# Fitting a minibinder to ribosomal RNA methyltransferase H

The starting design was a 64-residue minibinder that laid two helices and their connecting loop against a mostly helical surface of its target, ribosomal RNA large subunit methyltransferase H from Bacillota.

Target sequence: MINVTLIAVGKLKEKYLRDAVAEYFKRLGAFCKINIIEIDEEKVGDNPSRAQIDNVLEKEGQRIIKKIPKSSSIITLCIEGKEYSSPDFSHLLDNISMTSSSVCFIIGGSFGLSNEVKGLSNYKLSFGKMTLPHQLARVVLLEQVYRAFSISNNSKYHK

Starting binder: SLVDRFDEEDLAMLRVLAPMFGRQAEEDGRPDPKLVKIFAKGFGLTPDEFIEVQEELQRQMAAQ

Predicted starting complex, target first:
Amino acid sequence: MINVTLIAVGKLKEKYLRDAVAEYFKRLGAFCKINIIEIDEEKVGDNPSRAQIDNVLEKEGQRIIKKIPKSSSIITLCIEGKEYSSPDFSHLLDNISMTSSSVCFIIGGSFGLSNEVKGLSNYKLSFGKMTLPHQLARVVLLEQVYRAFSISNNSKYHK
Amino acid sequence: SLVDRFDEEDLAMLRVLAPMFGRQAEEDGRPDPKLVKIFAKGFGLTPDEFIEVQEELQRQMAAQ
């Protein structure tokens, strides 16, 4: 059974988002050993400068790096990443499972991820050019991971 | 129309959720009942109303 770690920056503000994540966590337990690590978002005022944004990203990045499981295949969620169809994403995870016991997904906060964190990734994943509210990214990712495992187990979930 | 109950922030969230949980979540033509219930409650809707909103938003997106 593969280990799946999700590192996500920020708290889910809405109960329905927390309930959705809990439901996916329960479902994914049938396919993998799932662990969700929530990183505190670095606070910054309104209309931050580029320098303030870079400082936020650096601080969040150091918190993220400390939590990455050793010998993980690292997948960052970022706009410049590759868009996968559900079957292609399932194939990616199957291939990773053949060569690694651990995959680590990383989702940044409101400003994304530092270049240092992105530089650690083995794969970069995108959900398209539209910016998702970061509150939803975690839910969308968990749905796509669940769908990918369902495809690998010949479930009708994707049908 | 139920869609008219929601401000643009809520509609932006619903537009992301619609393709994930509407017809794509259907098994034998039915949406995933547990996830639909969770999201419907979050928007103050019954599960049937949530599906109606998702179908309307999908129609609007397909027309554009």

On the binder's first helix, Met13, Val16 and Met20 covered a patch formed by the target's Leu132, Pro133, Leu136, Val140 and Glu143. On the second, Leu35, Ile38, Phe39 and Phe43 lay along the target helix spanning Tyr16 to Arg27. Salt bridges joined binder Asp32 to target Arg27 and binder Lys34 to target Glu23.

All structures and changes in binding described here were computed, and none was confirmed by measurement. Each variant added replacements to the running best binder and was carried forward only if it came out ahead.

## The second helix and the approach to the loop

If Ile38Lys + Phe39Leu + Gly42Trp were tested, it should come out far behind the starting design. Binder Ile38 had rested on the target's Tyr16, Asp19, Ala20 and Glu23, Phe39 had shared Tyr16 and Ala20, and Gly42 had grazed Tyr16. The variant could not be placed reliably, so its contacts were unknown. Adding charge to this hydrophobic cluster while reshaping its neighbors probably spoiled the fit.

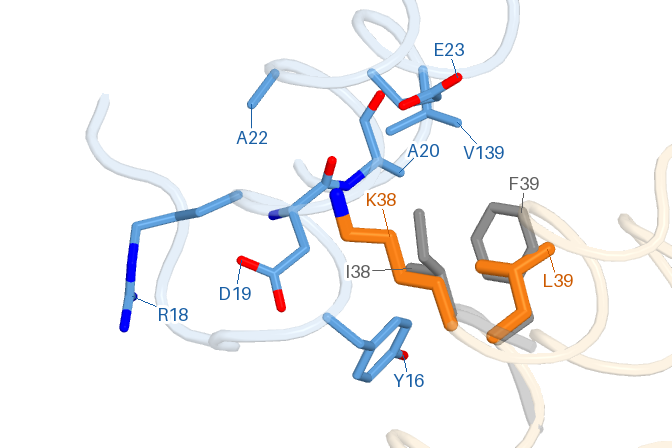
Ile38Lys and Phe39Leu are overlaid on the earlier pose, with old side chains gray, new ones orange, and target residues including Tyr16, Asp19 and Ala20 blue. Each close-up shows one of several predicted models, with close polar atoms joined by dashes; only those that persist from model to model count as bonds in the text.

When Asp10Lys + Leu35Ile was introduced, the predicted complex was tighter, and this became the running best. Binder position 10 had no lasting target contact before or after. Ile35 kept leucine's packing against target Glu23 and Tyr24 but gave up Arg27. Elsewhere, binder Glu26 and Asp28 gained backbone hydrogen bonds with the target's tail, at His158 and Lys159, while Met13 left target Pro133. The new bonds may have helped, but neither replacement could be credited alone.

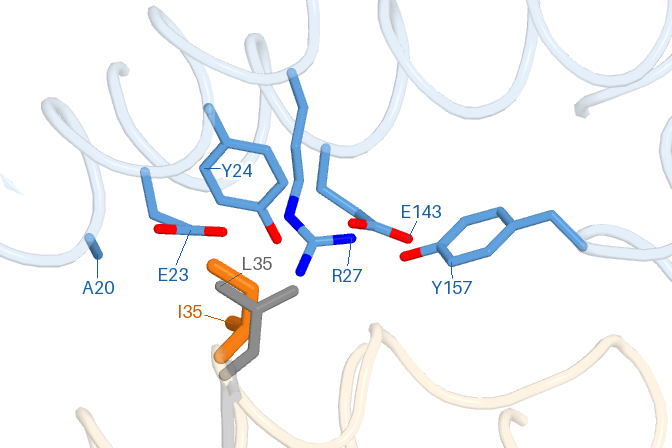
Leu35Ile is shown beside target Glu23, Tyr24 and Arg27.

According to the structural model, Asp28Gln + Lys34Glu + Gly42Thr sharply decreased binding. The binder shifted, and Gln28 kept none of aspartate's contacts with target Arg147, His158 and Lys159. Glu34 lost the salt bridge to target Glu23, plausibly because one acid now faced another. Thr42 did settle against target Tyr16, but binder Met20 came away from target Val140.

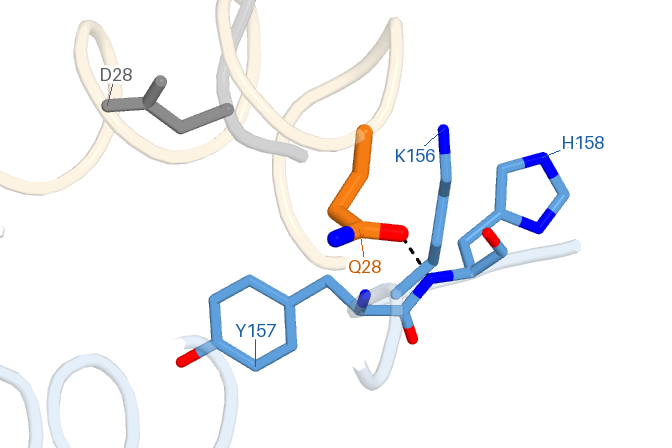
Asp28Gln is shown near target Lys156, Tyr157 and His158, with the old binder overlaid on the new pose.

In a test, Glu26Phe + Gly42Asp should fall far behind the running best. Binder Glu26 had made a backbone hydrogen bond with target Lys159, and Gly42 had only brushed target Tyr16. No dependable pose emerged for the variant. An aspartate beside that aromatic ring might have been costly to strip of water, though the phenylalanine could also have been responsible.

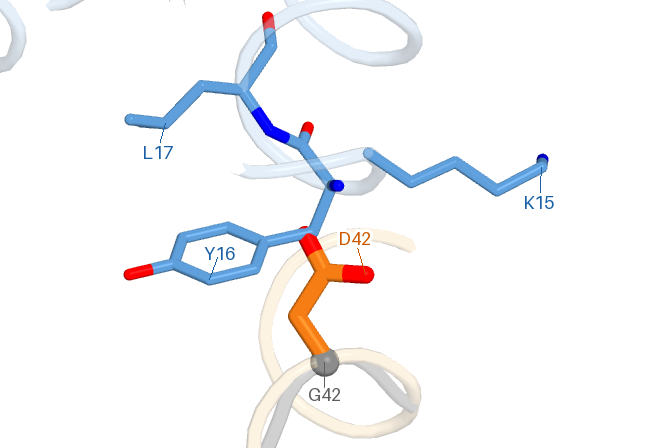
Gly42Asp is overlaid on the earlier pose beside target Lys15, Tyr16 and Leu17.

## The loop and the helices on either side

With Arg30His + Asp32Asn introduced, the modelled complex was about as tight as before, so neither replacement was kept. Binder Arg30 had skimmed target Arg147 and Tyr157, whereas His30 leaned on Tyr146 and Arg147. Asn32 traded the salt bridge to target Arg27 for a hydrogen bond, as a neutral amide can. Backbone bonds to the target's tail were also lost, so gains and losses may have cancelled.

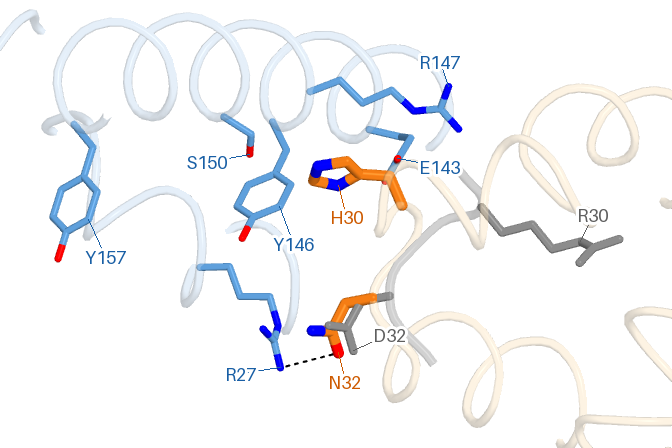
Arg30His and Asp32Asn are shown with target Arg27, Tyr146, Arg147 and Tyr157.

In the model, Val16Pro + Ile35Leu left binding essentially unaffected. Binder Pro16 held on to target Leu132 and Leu136 and released Pro133, which binder Met13 picked up. Leu35 touched target Glu23 and Tyr24 just as isoleucine had. Proline often strains a helix, but both positions stayed nonpolar and similar in size, which may explain the tolerance.

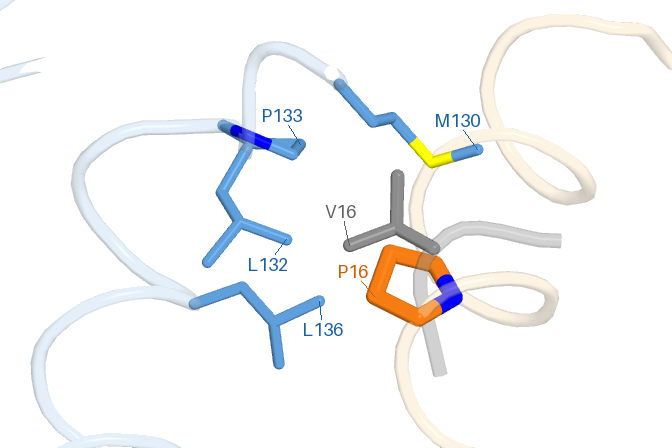
Val16Pro is shown with target Leu132, Pro133 and Leu136.

If Glu27Lys + Lys34Tyr were tested, it should trail the running best. Binder position 27 only grazed target Lys159 with either side chain. Tyr34 still lay against target Glu23, shedding both the salt bridge and lysine's unfavorable closeness to target Lys26. The contacts did not settle whether the tyrosine or the charge reversal at 27 was to blame.

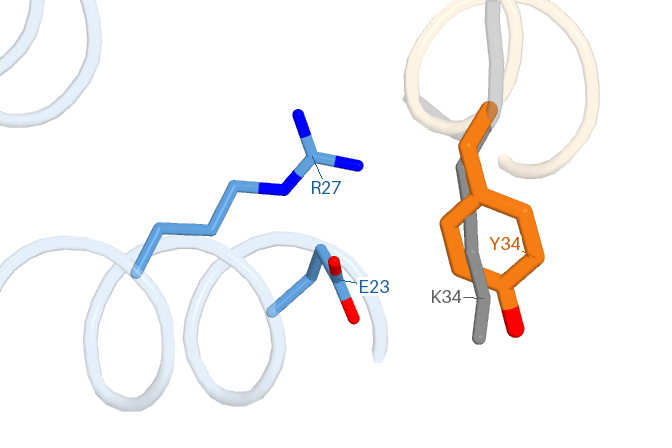
Lys34Tyr is shown beside target Glu23 and Arg27.

When Glu27Leu + Ile35Asn was introduced, the predicted complex was much weaker. No trustworthy placement was found. Binder Glu27 had hardly engaged the target, while Ile35 had sat against target Glu23 and Tyr24. That made asparagine the likelier culprit, since a polar amide is a poor substitute for a hydrocarbon packed against an aromatic ring.

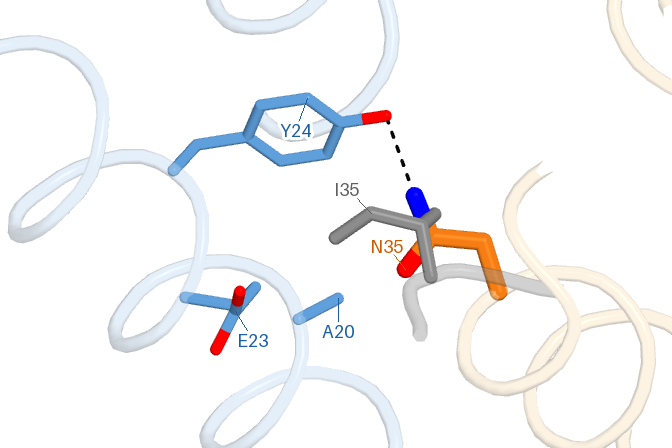
Ile35Asn is shown with target Ala20, Glu23 and Tyr24.

According to the structural model, Arg30His + Lys34Phe greatly increased binding, and both replacements entered the running best. His30 made no persistent contact. Phe34 lay against target Glu23, with neither lysine's salt bridge nor its repulsion from target Lys26. The binder shifted, bringing its Met13 onto target Tyr16 and its Leu17 onto target Leu136 while giving up backbone bonds to the tail. This added hydrophobic packing may have driven the gain. Relief of repulsion alone seemed insufficient, because Tyr34 had offered that too.

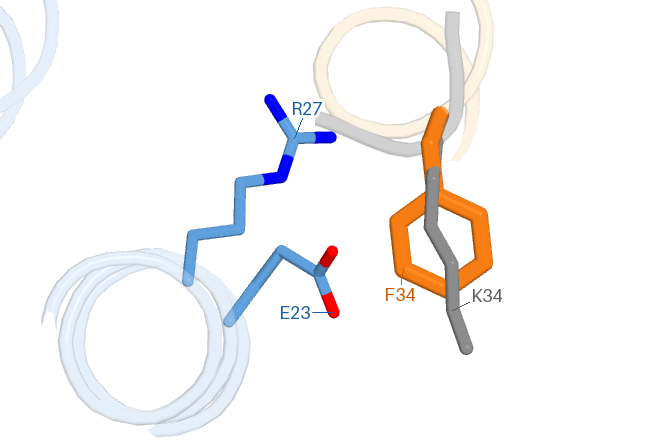
Lys34Phe is shown beside target Glu23 and Arg27.

## The hydrophobic face and its rim

Put to a test, Val16Ala + Ile35Val + Phe39Ala should land far behind the running best. Binder Val16 had covered target Leu132, Pro133 and Leu136, but alanine scarcely reached Leu132. Ala39 lost all of phenylalanine's packing against target Tyr16, Ala20 and Val139. As the pose moved, Val35 kept target Tyr24 and exchanged Glu23 for Glu143. Shrinking these side chains together probably left the interface underfilled.

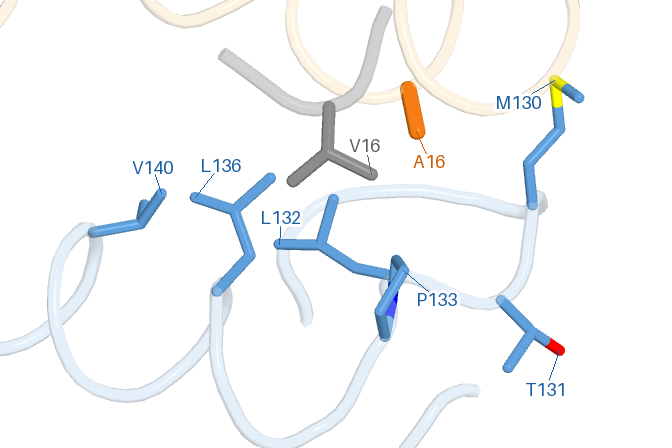
Val16Ala is shown with target Leu132, Pro133 and Leu136.

Once Ile35Ser + Ile38Leu was introduced, the computed complex was far weaker. The binder's isoleucines had covered target Glu23 and Tyr24 from position 35, and Tyr16, Asp19 and Ala20 from position 38. The variant's pose was too uncertain to read. Small, polar serine echoed the earlier asparagine at 35, although leucine's different branching at 38 may also have mattered.

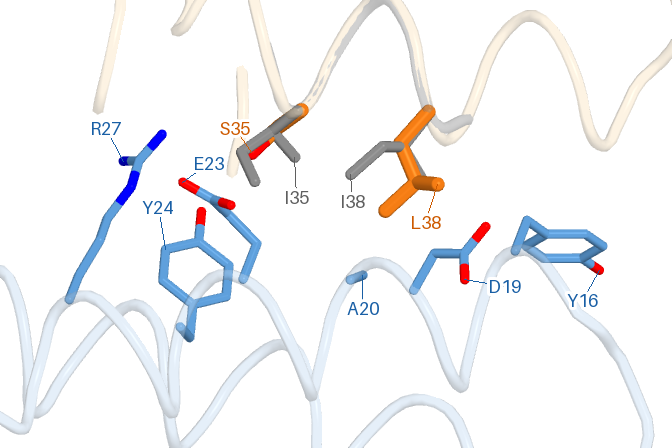
Ile35Ser and Ile38Leu are overlaid on the earlier pose along target Tyr16, Ala20, Glu23 and Tyr24.

The model indicated that Pro19Leu + Phe34Lys + Phe43Leu increased binding, making this the running best. Binder Pro19 had made no stable contact, whereas Leu19 reached target Met130. Restoring Lys34 brought back the salt bridge to target Glu23, along with the nearby like charge of Lys26. Leu43 kept phenylalanine's contact with target Tyr16, and binder Phe39 added target Leu17. Leucine at 19 plausibly extended the hydrophobic patch and steadied the first helix, but its share of the gain was not isolated.

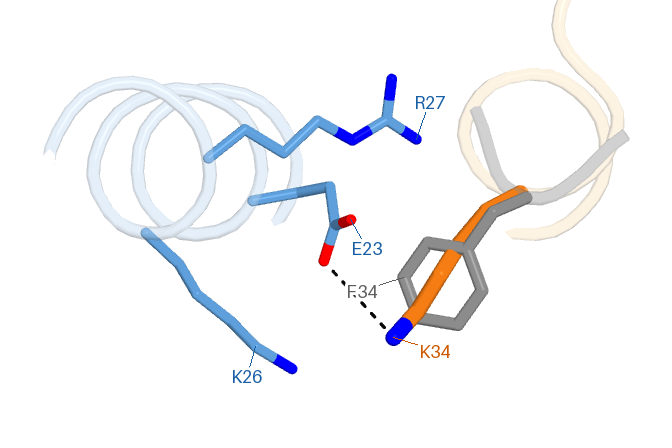
Phe34Lys is shown with target Glu23, Lys26 and Arg27.

If Lys34Tyr + Ile38Lys were tested, it should come out behind the running best. Tyr34 lost the salt bridge and only skimmed target Glu23 and Arg27. Lys38 touched target Asp19 without forming a salt bridge, and it abandoned isoleucine's contacts with Tyr16 and Ala20. Despite the acid nearby, this site appeared to reward nonpolar packing more than a complementary charge.

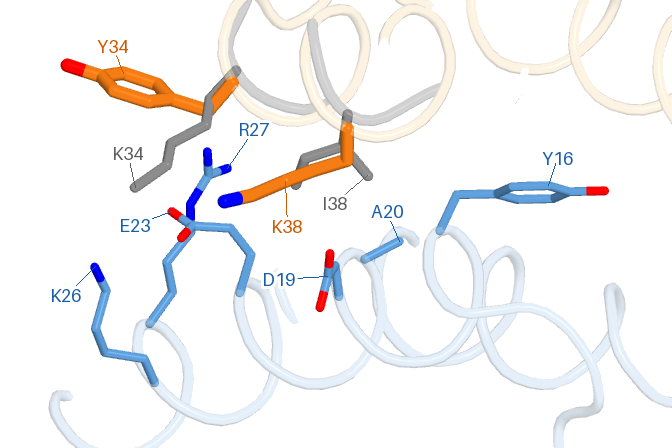
Lys34Tyr and Ile38Lys are shown along target Tyr16, Asp19, Ala20 and Glu23.

When Gln24Phe + Phe39Met was introduced, the predicted complex was much weaker. Binder Gln24 had hydrogen-bonded to target Glu143, which phenylalanine cannot do, and the new ring met target Phe127 instead. Met39 retained target Tyr16 and Ala20 but lost Leu17 and Val139, suggesting that a flexible chain filled the space less well than a ring. The binder also shifted, and its Glu27 lost a salt bridge that it had by then formed with target Arg147.

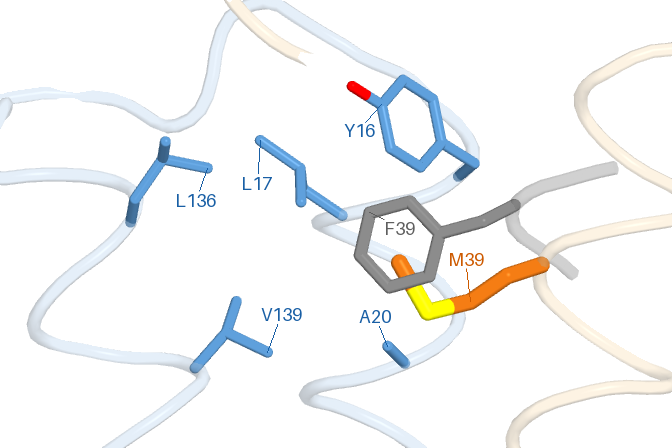
Phe39Met is shown among target Tyr16, Leu17, Ala20 and Val139.

## The polar edge and the neighboring second helix

According to the structural model, Arg15Asp + Arg23Trp + Glu27Ala decreased binding. Binder position 15 had no regular partner either way, and Trp23 rested on target Gln144, which arginine had only brushed. Ala27 lost glutamate's hydrogen bond to target Ser86 and its salt bridge to Arg147. The added packing apparently did not repay the loss of those polar links.

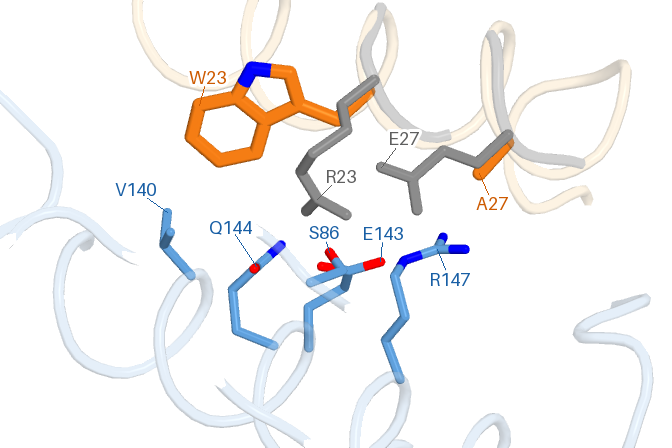
Arg23Trp and Glu27Ala are shown with target Ser86, Gln144 and Arg147.

In a test, Gln24Tyr + Asp32Val + Ile38Leu should fall far short of the running best. Tyr24 lost the hydrogen bond to target Glu143, and Val32 could not pair with target Arg27. Leu38 kept target Asp19 but slipped off Tyr16 and Ala20. Binder Glu27 and Asp28 also lost their salt bridges to target Arg147. New packing appeared elsewhere, but the polar losses and poorer fit at 38 probably outweighed it.

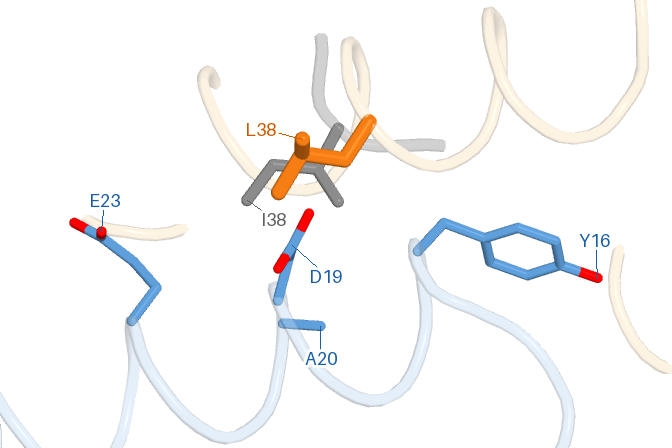
Ile38Leu is shown beside target Tyr16, Asp19, Ala20 and Glu23.

With Asp32Glu + Ile35Phe in place, the modelled complex was weaker. Glu32 preserved the salt bridge to target Arg27, and Phe35 added target Ala20 and Arg27 to isoleucine's contacts. However, binder Lys34 lost its salt bridge to target Glu23, and binder Phe39 left target Leu17. The larger ring may have gained its own contacts by nudging its neighbors out of place.

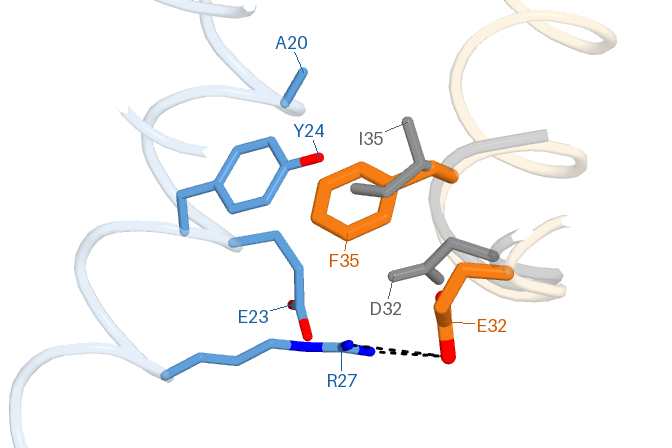
Asp32Glu and Ile35Phe are shown with target Ala20, Glu23, Tyr24 and Arg27.

In the model, Asp28Lys + Phe39Tyr greatly decreased binding. Lys28 surrendered aspartate's salt bridge to target Arg147 and lay against Tyr157 instead. Tyr39 kept target Tyr16 and Ala20 but, like methionine, lost Leu17 and Val139. Reversing a paired charge and bringing a hydroxyl into a nonpolar site could each have been costly.

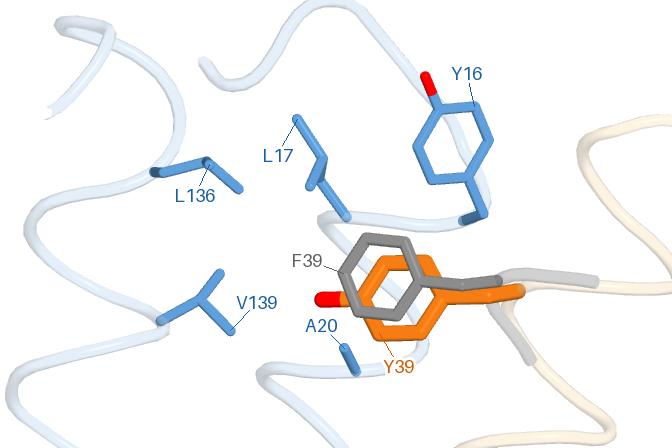
Phe39Tyr is shown among target Tyr16, Leu17, Ala20 and Val139.

## The whole interface

The best design overall carried Asp10Lys + Pro19Leu + Arg30His + Leu35Ile + Phe43Leu, with position 34 back at its original lysine. It was predicted to bind far better than the starting design, and its interface was modelled with confidence.

Final binder: SLVDRFDEEKLAMLRVLALMFGRQAEEDGHPDPKIVKIFAKGLGLTPDEFIEVQEELQRQMAAQ

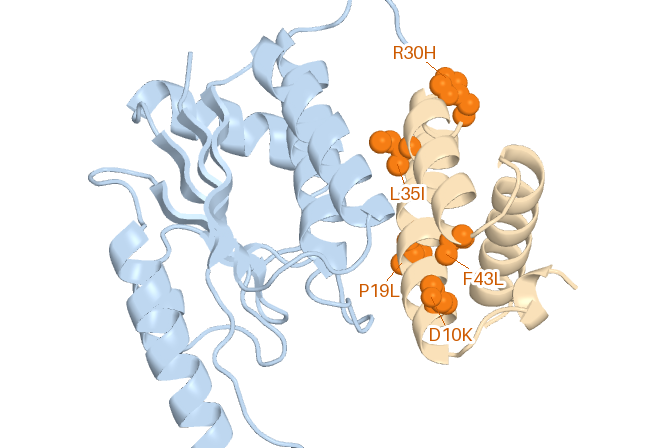
The final complex is shown with the target pale blue, the binder pale orange, and side chains that differ from the start as orange spheres.

The predictions favored a broad hydrophobic face bordered by matched polar groups, though replacements always came in combination, so each positional preference remained an inference. On the binder's first helix, nonpolar residues at 13, 16, 17, 19 and 20 covered the target patch around Met130, Leu132, Leu136 and Val140. On the second, the favored set was isoleucine or leucine at 35, isoleucine at 38, phenylalanine at 39 and leucine or phenylalanine at 43, facing target Tyr16, Ala20 and Tyr24.

Around that face, the predictions favored binder Gln24 for target Glu143, acids at 27 and 28 for target Arg147, and aspartate at 32 for target Arg27, with asparagine tolerated there. Binder position 34 accepted lysine or phenylalanine, while variants with tyrosine or glutamate fell behind. The changes to avoid, by these predictions, were shrinking the central hydrophobic side chains, putting polar or charged groups at 35, 38 or 39, crowding 35 with a ring, and removing the partners of the target's Glu143 and Arg147.